# Side-chain swaps in an antibody Fv against an XRE-family domain

Our target was the XRE-family helix-turn-helix domain of a DNA-binding transcriptional regulator from *Pilibacter termitis*.

Target sequence: MDEQLVRKLRVESGISQRKMAEKVFVSRTTYQKFERGEYDPPISFIKRVAEVLQVDYNLLVSSSVRKNDIEKVLTTPLSYHGEELNANEKLKISIFIRLLKGQVSEKDYFLNLLQEA

Starting Fv, with heavy (HC) and light (LC) chains each numbered sequentially: VH: EVQLQESGPSLVKPSQTLSLTCSVTGDPDKTALVSWIRKFPGNKLEYMGYIDEDGNTGYHPSLKSRISITRDTSKNQHYLQLSSVTTEDTATYYCANGVGNYWGEGTLVTVSA VL: DIVLTQSPATLSVTPGDSVSLSCRASQSVEFFLHWYQQKSHESPRLLIKYTSTRMSGIPSRFSGSGSGTDFTLSINSVETEDFGMYFCQQNNDFPSTFGGGTKLEIK

Folding the sequences together gives this model.
Amino acid sequence: MDEQLVRKLRVESGISQRKMAEKVFVSRTTYQKFERGEYDPPISFIKRVAEVLQVDYNLLVSSSVRKNDIEKVLTTPLSYHGEELNANEKLKISIFIRLLKGQVSEKDYFLNLLQEA
Amino acid sequence: EVQLQESGPSLVKPSQTLSLTCSVTGDPDKTALVSWIRKFPGNKLEYMGYIDEDGNTGYHPSLKSRISITRDTSKNQHYLQLSSVTTEDTATYYCANGVGNYWGEGTLVTVSA
Amino acid sequence: DIVLTQSPATLSVTPGDSVSLSCRASQSVEFFLHWYQQKSHESPRLLIKYTSTRMSGIPSRFSGSGSGTDFTLSINSVETEDFGMYFCQQNNDFPSTFGGGTKLEIK
Repeated sequence: MDEQLVRKLRVESGISQRKMAEKVFVSRTTYQKFERGEYDPPISFIKRVAEVLQVDYNLLVSSSVRKNDIEKVLTTPLSYHGEELNANEKLKISIFIRLLKGQVSEKDYFLNLLQEA
Repeated sequence: EVQLQESGPSLVKPSQTLSLTCSVTGDPDKTALVSWIRKFPGNKLEYMGYIDEDGNTGYHPSLKSRISITRDTSKNQHYLQLSSVTTEDTATYYCANGVGNYWGEGTLVTVSA
Repeated sequence: DIVLTQSPATLSVTPGDSVSLSCRASQSVEFFLHWYQQKSHESPRLLIKYTSTRMSGIPSRFSGSGSGTDFTLSINSVETEDFGMYFCQQNNDFPSTFGGGTKLEIK
């Protein structure tokens, strides 16, 4: 859940944490823990919060799901069709992204690939 | 359902302090943020500032030296003070729940000698 | 401060016409843009919040769209009760700011 966005939307709507907790059927303490990011709430909680705030629940699910930094993601375990990507595969992906972003010339990109063959 | 109503003087002299009260009724748990907004002659709206449920305030930079927003949670009242007023402060003043979800009726304040 | 520029300043129409009101921001406000209606002798009324979310009780002829810097309020088949002032508001960055308004008037 995007806790900072949920807090912004709740406060901007003028709704207290106590009233929100009441409307989404949790204790005030449980709501506070979810809004502070201490626990990941179930999707049903996120949908109820979105209903109270009258926004699309996809906005609240997580900005990280939709706005992940690809270089950050490449530092985590990733798989393709059930096989984990190794460090060399991740490096080639990172270099290709830099090529697409204009941070590496086409010449240097292809020279790098030839050296690794 | 939250309801807001502004009260205070309709006429203030230049250099004096404008003081307004916002009374909140209906649902006091829907007062996590209260805003003050004014509408100038000519339909120009200005967001003046806010006070949140923790008592933190934020003020428009052009007003920061002259504005004070306070509250009394036991009375469900919020207060606006604007010091050293000029005729340019003539406006209709509103309080609102959140940043504009529900508005009070507004009160016209004229600054005139 | 983020400047919101509303156009046109005045829009003269006959009931039954469909209209679009524009709000342009000086920098991205993401989706944190709201639309208000203010009729004579009334307080502003929130119509659309967060770009496209119609408030409860607002007729379906009102709709909002856009993102970033370009936003539109559309009114399909204007009714006589729709005449008045329309304002946009951003709350992406403090201070929150309003557009200069569009007056919707009978032709």

Every structure here, and every gain, loss or draw, was computed rather than measured.

## Trial 1: HC Lys30 to Arg, HC Val99 to Ile

We begin with Lys30 to Arg in CDR-H1 and Val99 to Ile in CDR-H3, which together improved predicted binding. Arg30 still put a positive charge near target Lys23, while Ile99, like valine, lay against target Glu12 and hydrogen-bonded to it backbone to backbone. Such similar contacts hardly explained the gain. Both swaps entered the baseline.

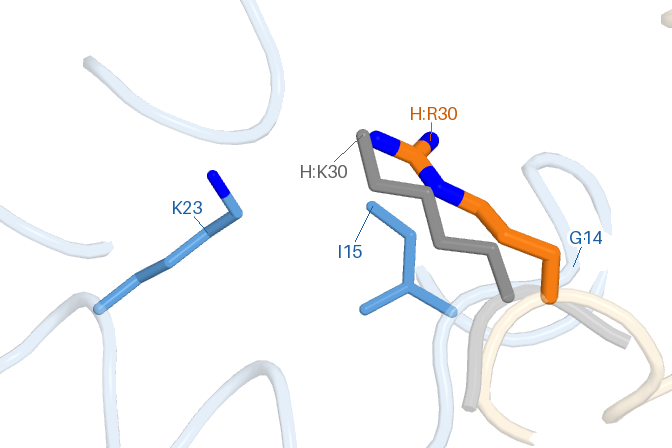
HC Lys30 to Arg near target Gly14, Ile15 and Lys23, with the old side chain gray, the new one orange and target residues blue. Here and below, any dashes link polar atoms that lie close in one sampled model; only those that persist from model to model count as bonds in the text.

## Trial 2: HC Asp29 to Glu, HC Gly98 to Arg

With Glu29 in CDR-H1 and Arg98 in CDR-H3, predicted affinity was far lower, and no reliable complex emerged. Asp29 had hydrogen-bonded to target Ser16 and formed a salt bridge with target Arg18. Gly98 had grazed target Val11, Glu12 and Gly14. A longer acid may have missed its partners, or arginine may have lacked room. We kept neither.

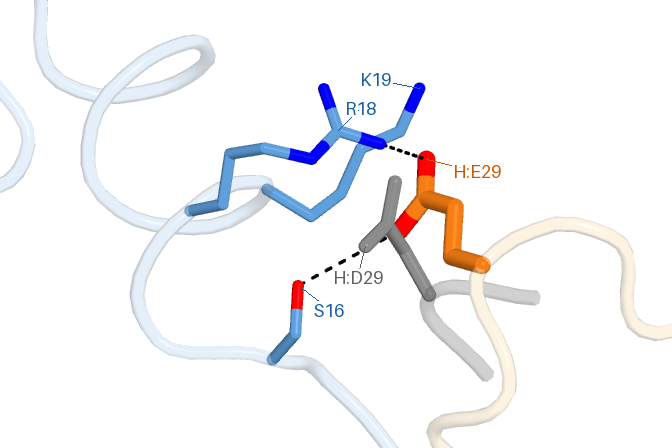
HC Asp29 to Glu beside target Ser16, Arg18 and Lys19.

## Trial 3: LC Phe31 to Ala, LC Tyr50 to Arg

Putting Ala31 in CDR-L1 and Arg50 in CDR-L2 scored far below the baseline, leaving the Fv's placement uncertain. Phe31 had only brushed target Leu5 and Leu59, whereas Tyr50 had covered target Leu9 and hydrogen-bonded to target Glu12. Losing aromatic rings along these leucines was a plausible cause, and both swaps were dropped.

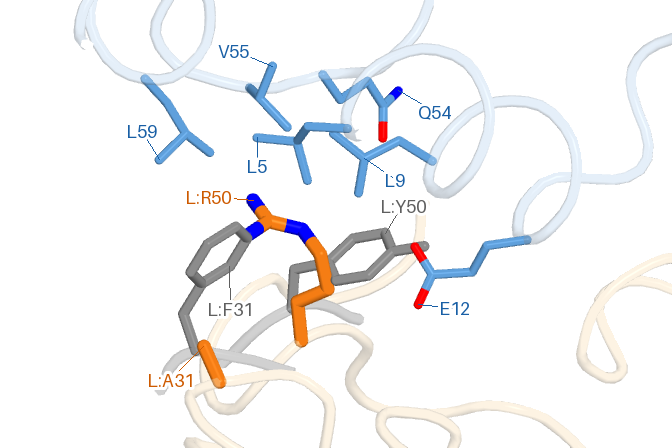
LC Tyr50 to Arg and LC Phe31 to Ala among target Leu5, Leu9, Glu12 and Leu59.

## Trial 4: HC Asp29 to Leu

On its own, Asp29 to Leu sharply reduced predicted binding. Leucine resembles aspartate in shape, but its side chain can neither hydrogen-bond to target Ser16 nor pair with target Arg18. With no dependable model of the complex, we could only infer that this spot favored a short acid. Asp29 stayed.

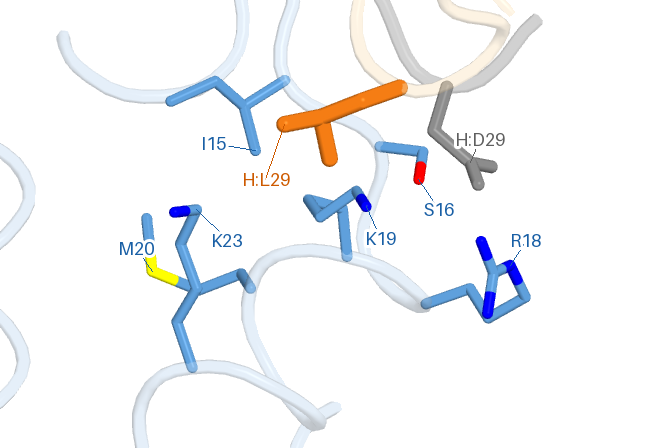
HC Asp29 to Leu, with the variant laid onto the earlier pose, near target Ser16, Arg18 and Lys19.

## Trial 5: LC Phe32 to Ala

Phe32 to Ala, in CDR-L1, was expected to hurt badly. The ring had rested on target Leu5 and Lys8, whose long hydrocarbon stem makes a useful packing surface. A methyl group presumably could not cover that stretch of helix, and no convincing arrangement was found. We retained phenylalanine.

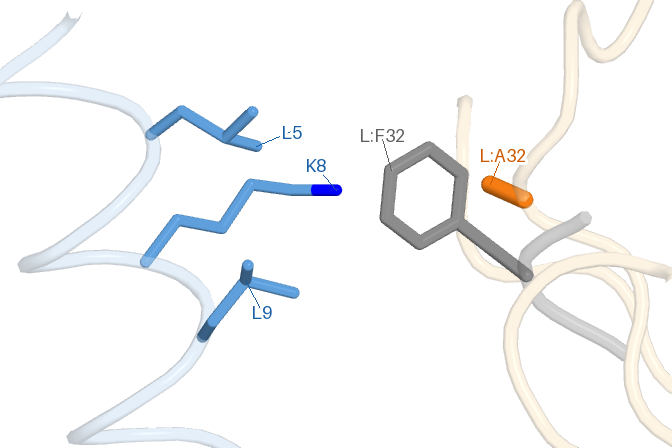
LC Phe32 to Ala opposite target Leu5, Lys8 and Leu9.

## Trial 6: HC Asp29 to Ser, LC Phe31 to Asn

Pairing Ser29 with Asn31 gave much lower predicted affinity and no trustworthy pose. Serine lacked the charge that had engaged target Arg18, and asparagine put a polar group where a ring had skimmed target Leu5 and Leu59. Either could have been responsible, so the baseline stood.

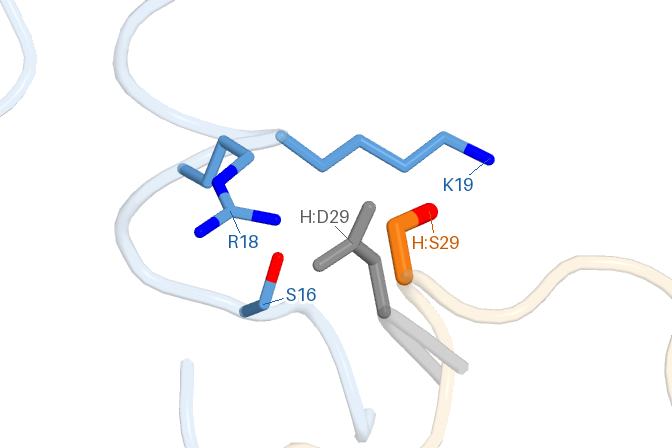
HC Asp29 to Ser alongside target Ser16, Arg18 and Lys19.

## Trial 7: LC Tyr50 to Phe, LC Asn91 to Asp

Phe50 in CDR-L2 with Asp91 in CDR-L3 scored well below the baseline, without a settled binding mode. Notice that both original residues had hydrogen-bonded to target Glu12. Phenylalanine removed a donor, and aspartate replaced another with a like charge. That probably left the glutamate poorly accommodated. Neither swap was kept.

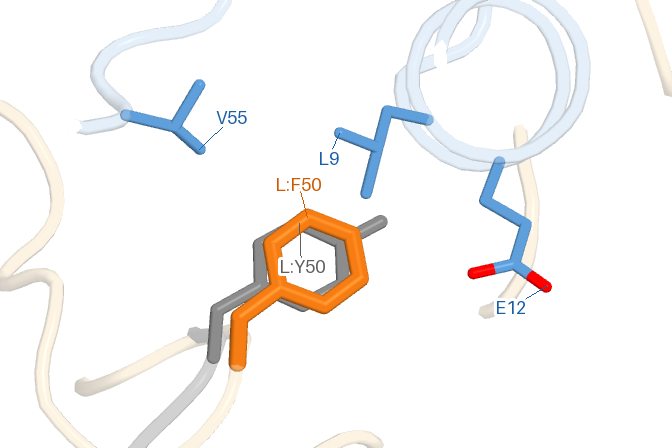
LC Tyr50 to Phe facing target Leu9, Glu12 and Val55.

## Trial 8: LC Asn91 to Ser, LC Asn92 to Leu

Predicted binding improved with Ser91 and Leu92, neighbors in CDR-L3. Serine preserved the hydrogen bond to target Glu12 and the one from its own backbone to target Lys8. Leu92 lightly touched that lysine, where Asn92 had made no lasting contact. Farther away, HC Arg30 gained a hydrogen bond to the backbone of target Ser13. We could not divide the credit, and both swaps joined the baseline.

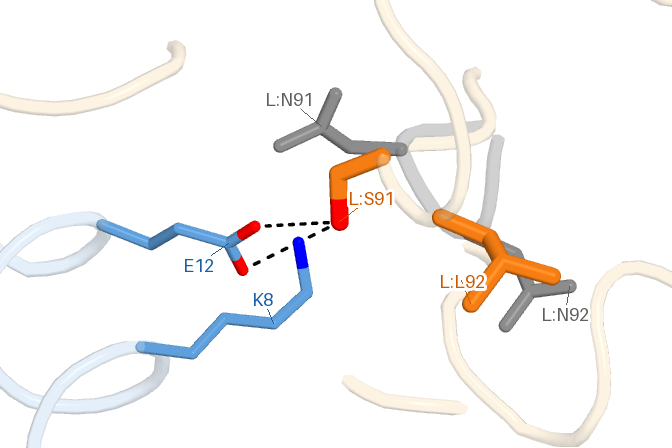
LC Asn91 to Ser and LC Asn92 to Leu by target Lys8 and Glu12.

## Trial 9: HC Ile99 to Trp, LC Ser91 to Ile

Introducing Trp99 and Ile91 lowered predicted affinity greatly. The old residues had both met target Glu12, one from each chain. Tryptophan added bulk there and isoleucine removed a hydroxyl. Crowding or a lost hydrogen bond seemed likely, though the complex was too uncertain to tell. We discarded the pair.

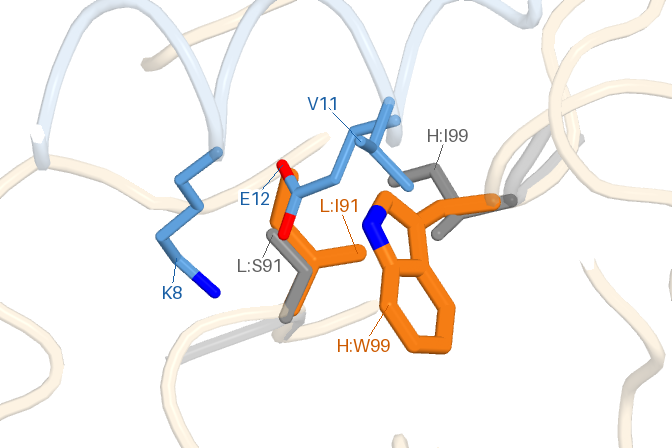
HC Ile99 to Trp and LC Ser91 to Ile, with the variant laid onto the earlier pose, around target Lys8, Val11 and Glu12.

## Trial 10: HC Ala32 to Gln

Ala32 to Gln, in CDR-H1, reduced predicted binding. Alanine had nestled against target Gly14 and Ile15, with a backbone-to-backbone hydrogen bond to the glycine. Glutamine still touched Gly14 but lost that bond and the Ile15 contact. The larger side chain apparently held the two loops apart, so alanine remained.

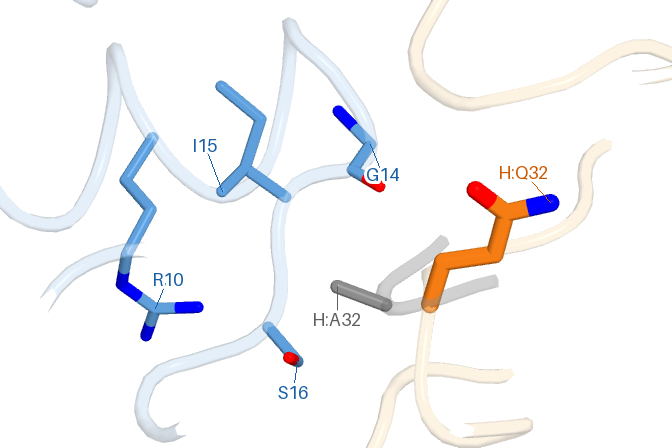
HC Ala32 to Gln near target Arg10, Gly14, Ile15 and Ser16.

## Trial 11: HC Asp27 to Ala, LC Lys49 to Ser

Ala27 in CDR-H1 and Ser49 in the framework left predicted binding essentially unchanged. Asp27 had only just reached target Lys19, while Lys49 had lain against target Gln54 and hydrogen-bonded to the backbone of target Leu53. Neither replacement held a contact, suggesting that these interactions were dispensable in this baseline. We kept the originals.

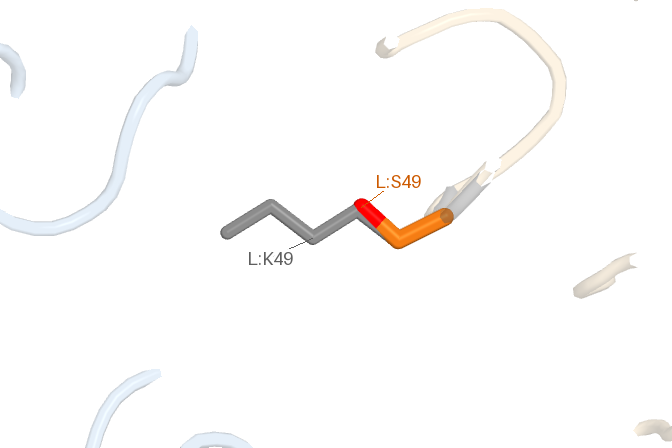
LC Lys49 to Ser, with the old binder laid onto the new pose and no target residue close enough to draw.

## Trial 12: HC Arg30 to Gly

Arg30 to Gly scored above the baseline. Arginine had touched target Ile15 and bonded to the backbone of target Ser13. Glycine instead made a backbone-to-backbone hydrogen bond with target Ser16, which HC Asp29 gave up, and the salt bridge to target Arg18 passed from Asp29 to HC Asp27. Glycine's flexibility may have let CDR-H1 settle differently. We carried it forward.

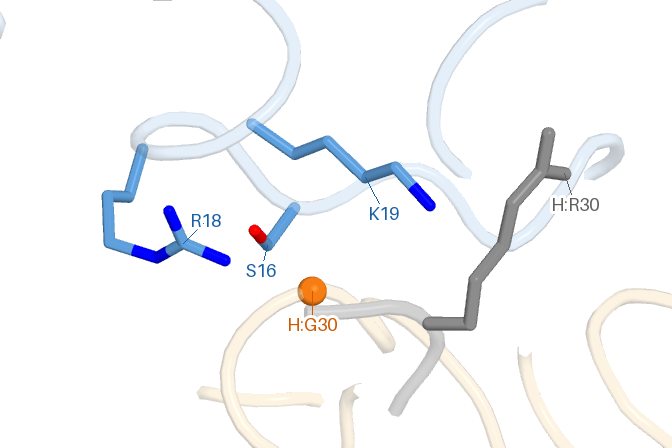
HC Arg30 to Gly, with the old binder laid onto the new pose, near target Ser16, Arg18 and Lys19.

## Trial 13: HC Gly30 to Lys, LC Ser91 to His

Lys30 combined with His91 was expected to hurt considerably. Lysine merely grazed target Gly14 and Ser16, losing glycine's backbone bond, and HC Asp27 let go of target Arg18. Histidine kept the backbone bond to target Lys8 but lost the hydrogen bond to target Glu12. A new salt bridge from HC Asp52 to target Arg7 evidently could not compensate. The baseline held.

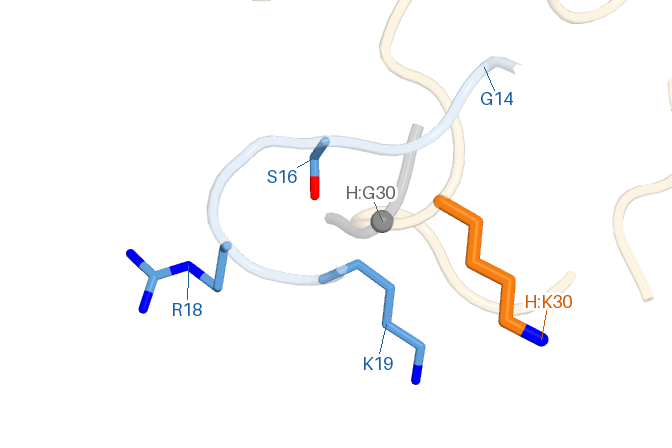
HC Gly30 to Lys beside target Gly14, Ser16, Arg18 and Lys19.

## Trial 14: HC Ile99 to Val, LC Arg54 to Glu

Predicted affinity stayed about level with Val99 restored and Glu54 in CDR-L2. Valine met target Glu12 just as isoleucine had, and LC position 54 scarcely reached target Gln54 with either charge. Both sites seemed tolerant of these swaps, but we adopted neither.

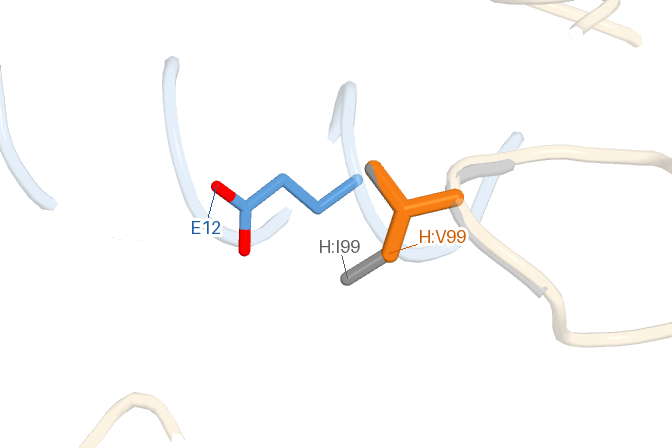
HC Ile99 to Val against target Glu12.

## Trial 15: HC Gly30 to Tyr, LC Thr53 to Arg

Tyr30 together with Arg53 in CDR-L2 scored roughly even with the baseline. Tyrosine traded the backbone bond to target Ser16 for packing against target Ile15 and Lys19, and HC Asp27 lost its salt bridge to target Arg18. Where threonine had brushed target Gln54, arginine bonded to its backbone and also reached target Val55. Gains and losses may have canceled, and neither swap was retained.

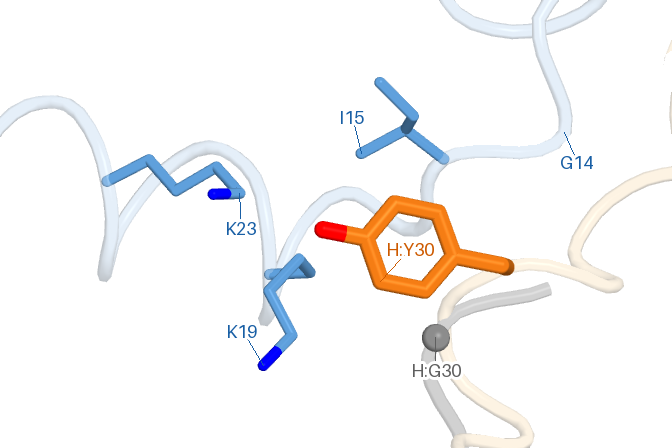
HC Gly30 to Tyr, with the old binder laid onto the new pose, near target Gly14, Ile15, Lys19 and Lys23.

## The resulting design

The best design came from trial 12 and carried HC Gly30, HC Ile99, LC Ser91 and LC Leu92. It scored far above the start, with moderate confidence in its modelled interface.

Final sequence: VH: EVQLQESGPSLVKPSQTLSLTCSVTGDPDGTALVSWIRKFPGNKLEYMGYIDEDGNTGYHPSLKSRISITRDTSKNQHYLQLSSVTTEDTATYYCANGIGNYWGEGTLVTVSA VL: DIVLTQSPATLSVTPGDSVSLSCRASQSVEFFLHWYQQKSHESPRLLIKYTSTRMSGIPSRFSGSGSGTDFTLSINSVETEDFGMYFCQQSLDFPSTFGGGTKLEIK

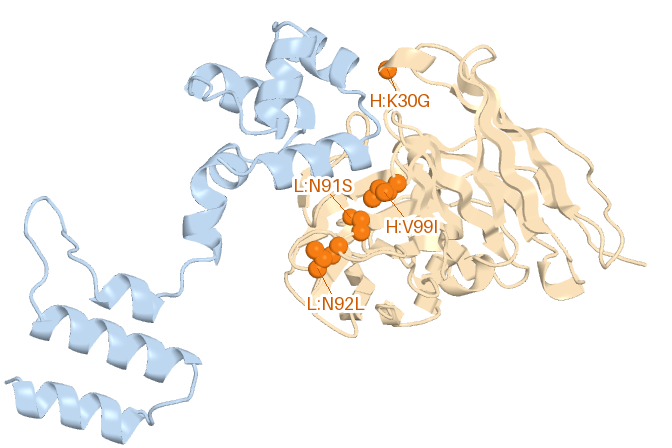
The final complex, with the target pale blue, the binder pale orange and side chains that differ from the start as orange spheres.

## What this target wants

Along the target's first helix, the predictions favored aromatic cover, with LC Phe32 over Leu5 and Lys8, and LC Tyr50 over Leu9. Target Glu12 appeared to want hydrogen-bond donors, supplied by LC Tyr50 and Ser91, with valine or isoleucine alongside at HC 99.

At the target's Gly14 to Ser16 loop, they favored close backbone contact through small residues, HC Ala32 and Gly30, although position 30 accepted tyrosine in one pairing. Acids suited the nearby positive charges: HC Asp27 met target Arg18 and Lys19, HC Glu53 met Arg10, and HC Asp54 met Arg7. Every variant lacking HC Asp29 scored far lower, though all were tried before Gly30 arrived.

The predictions argued most directly against leucine at HC 29, glutamine at HC 32 and alanine at LC 32. On the weaker evidence of paired swaps, they also discouraged crowding target Glu12, removing its donors or placing an acid beside it.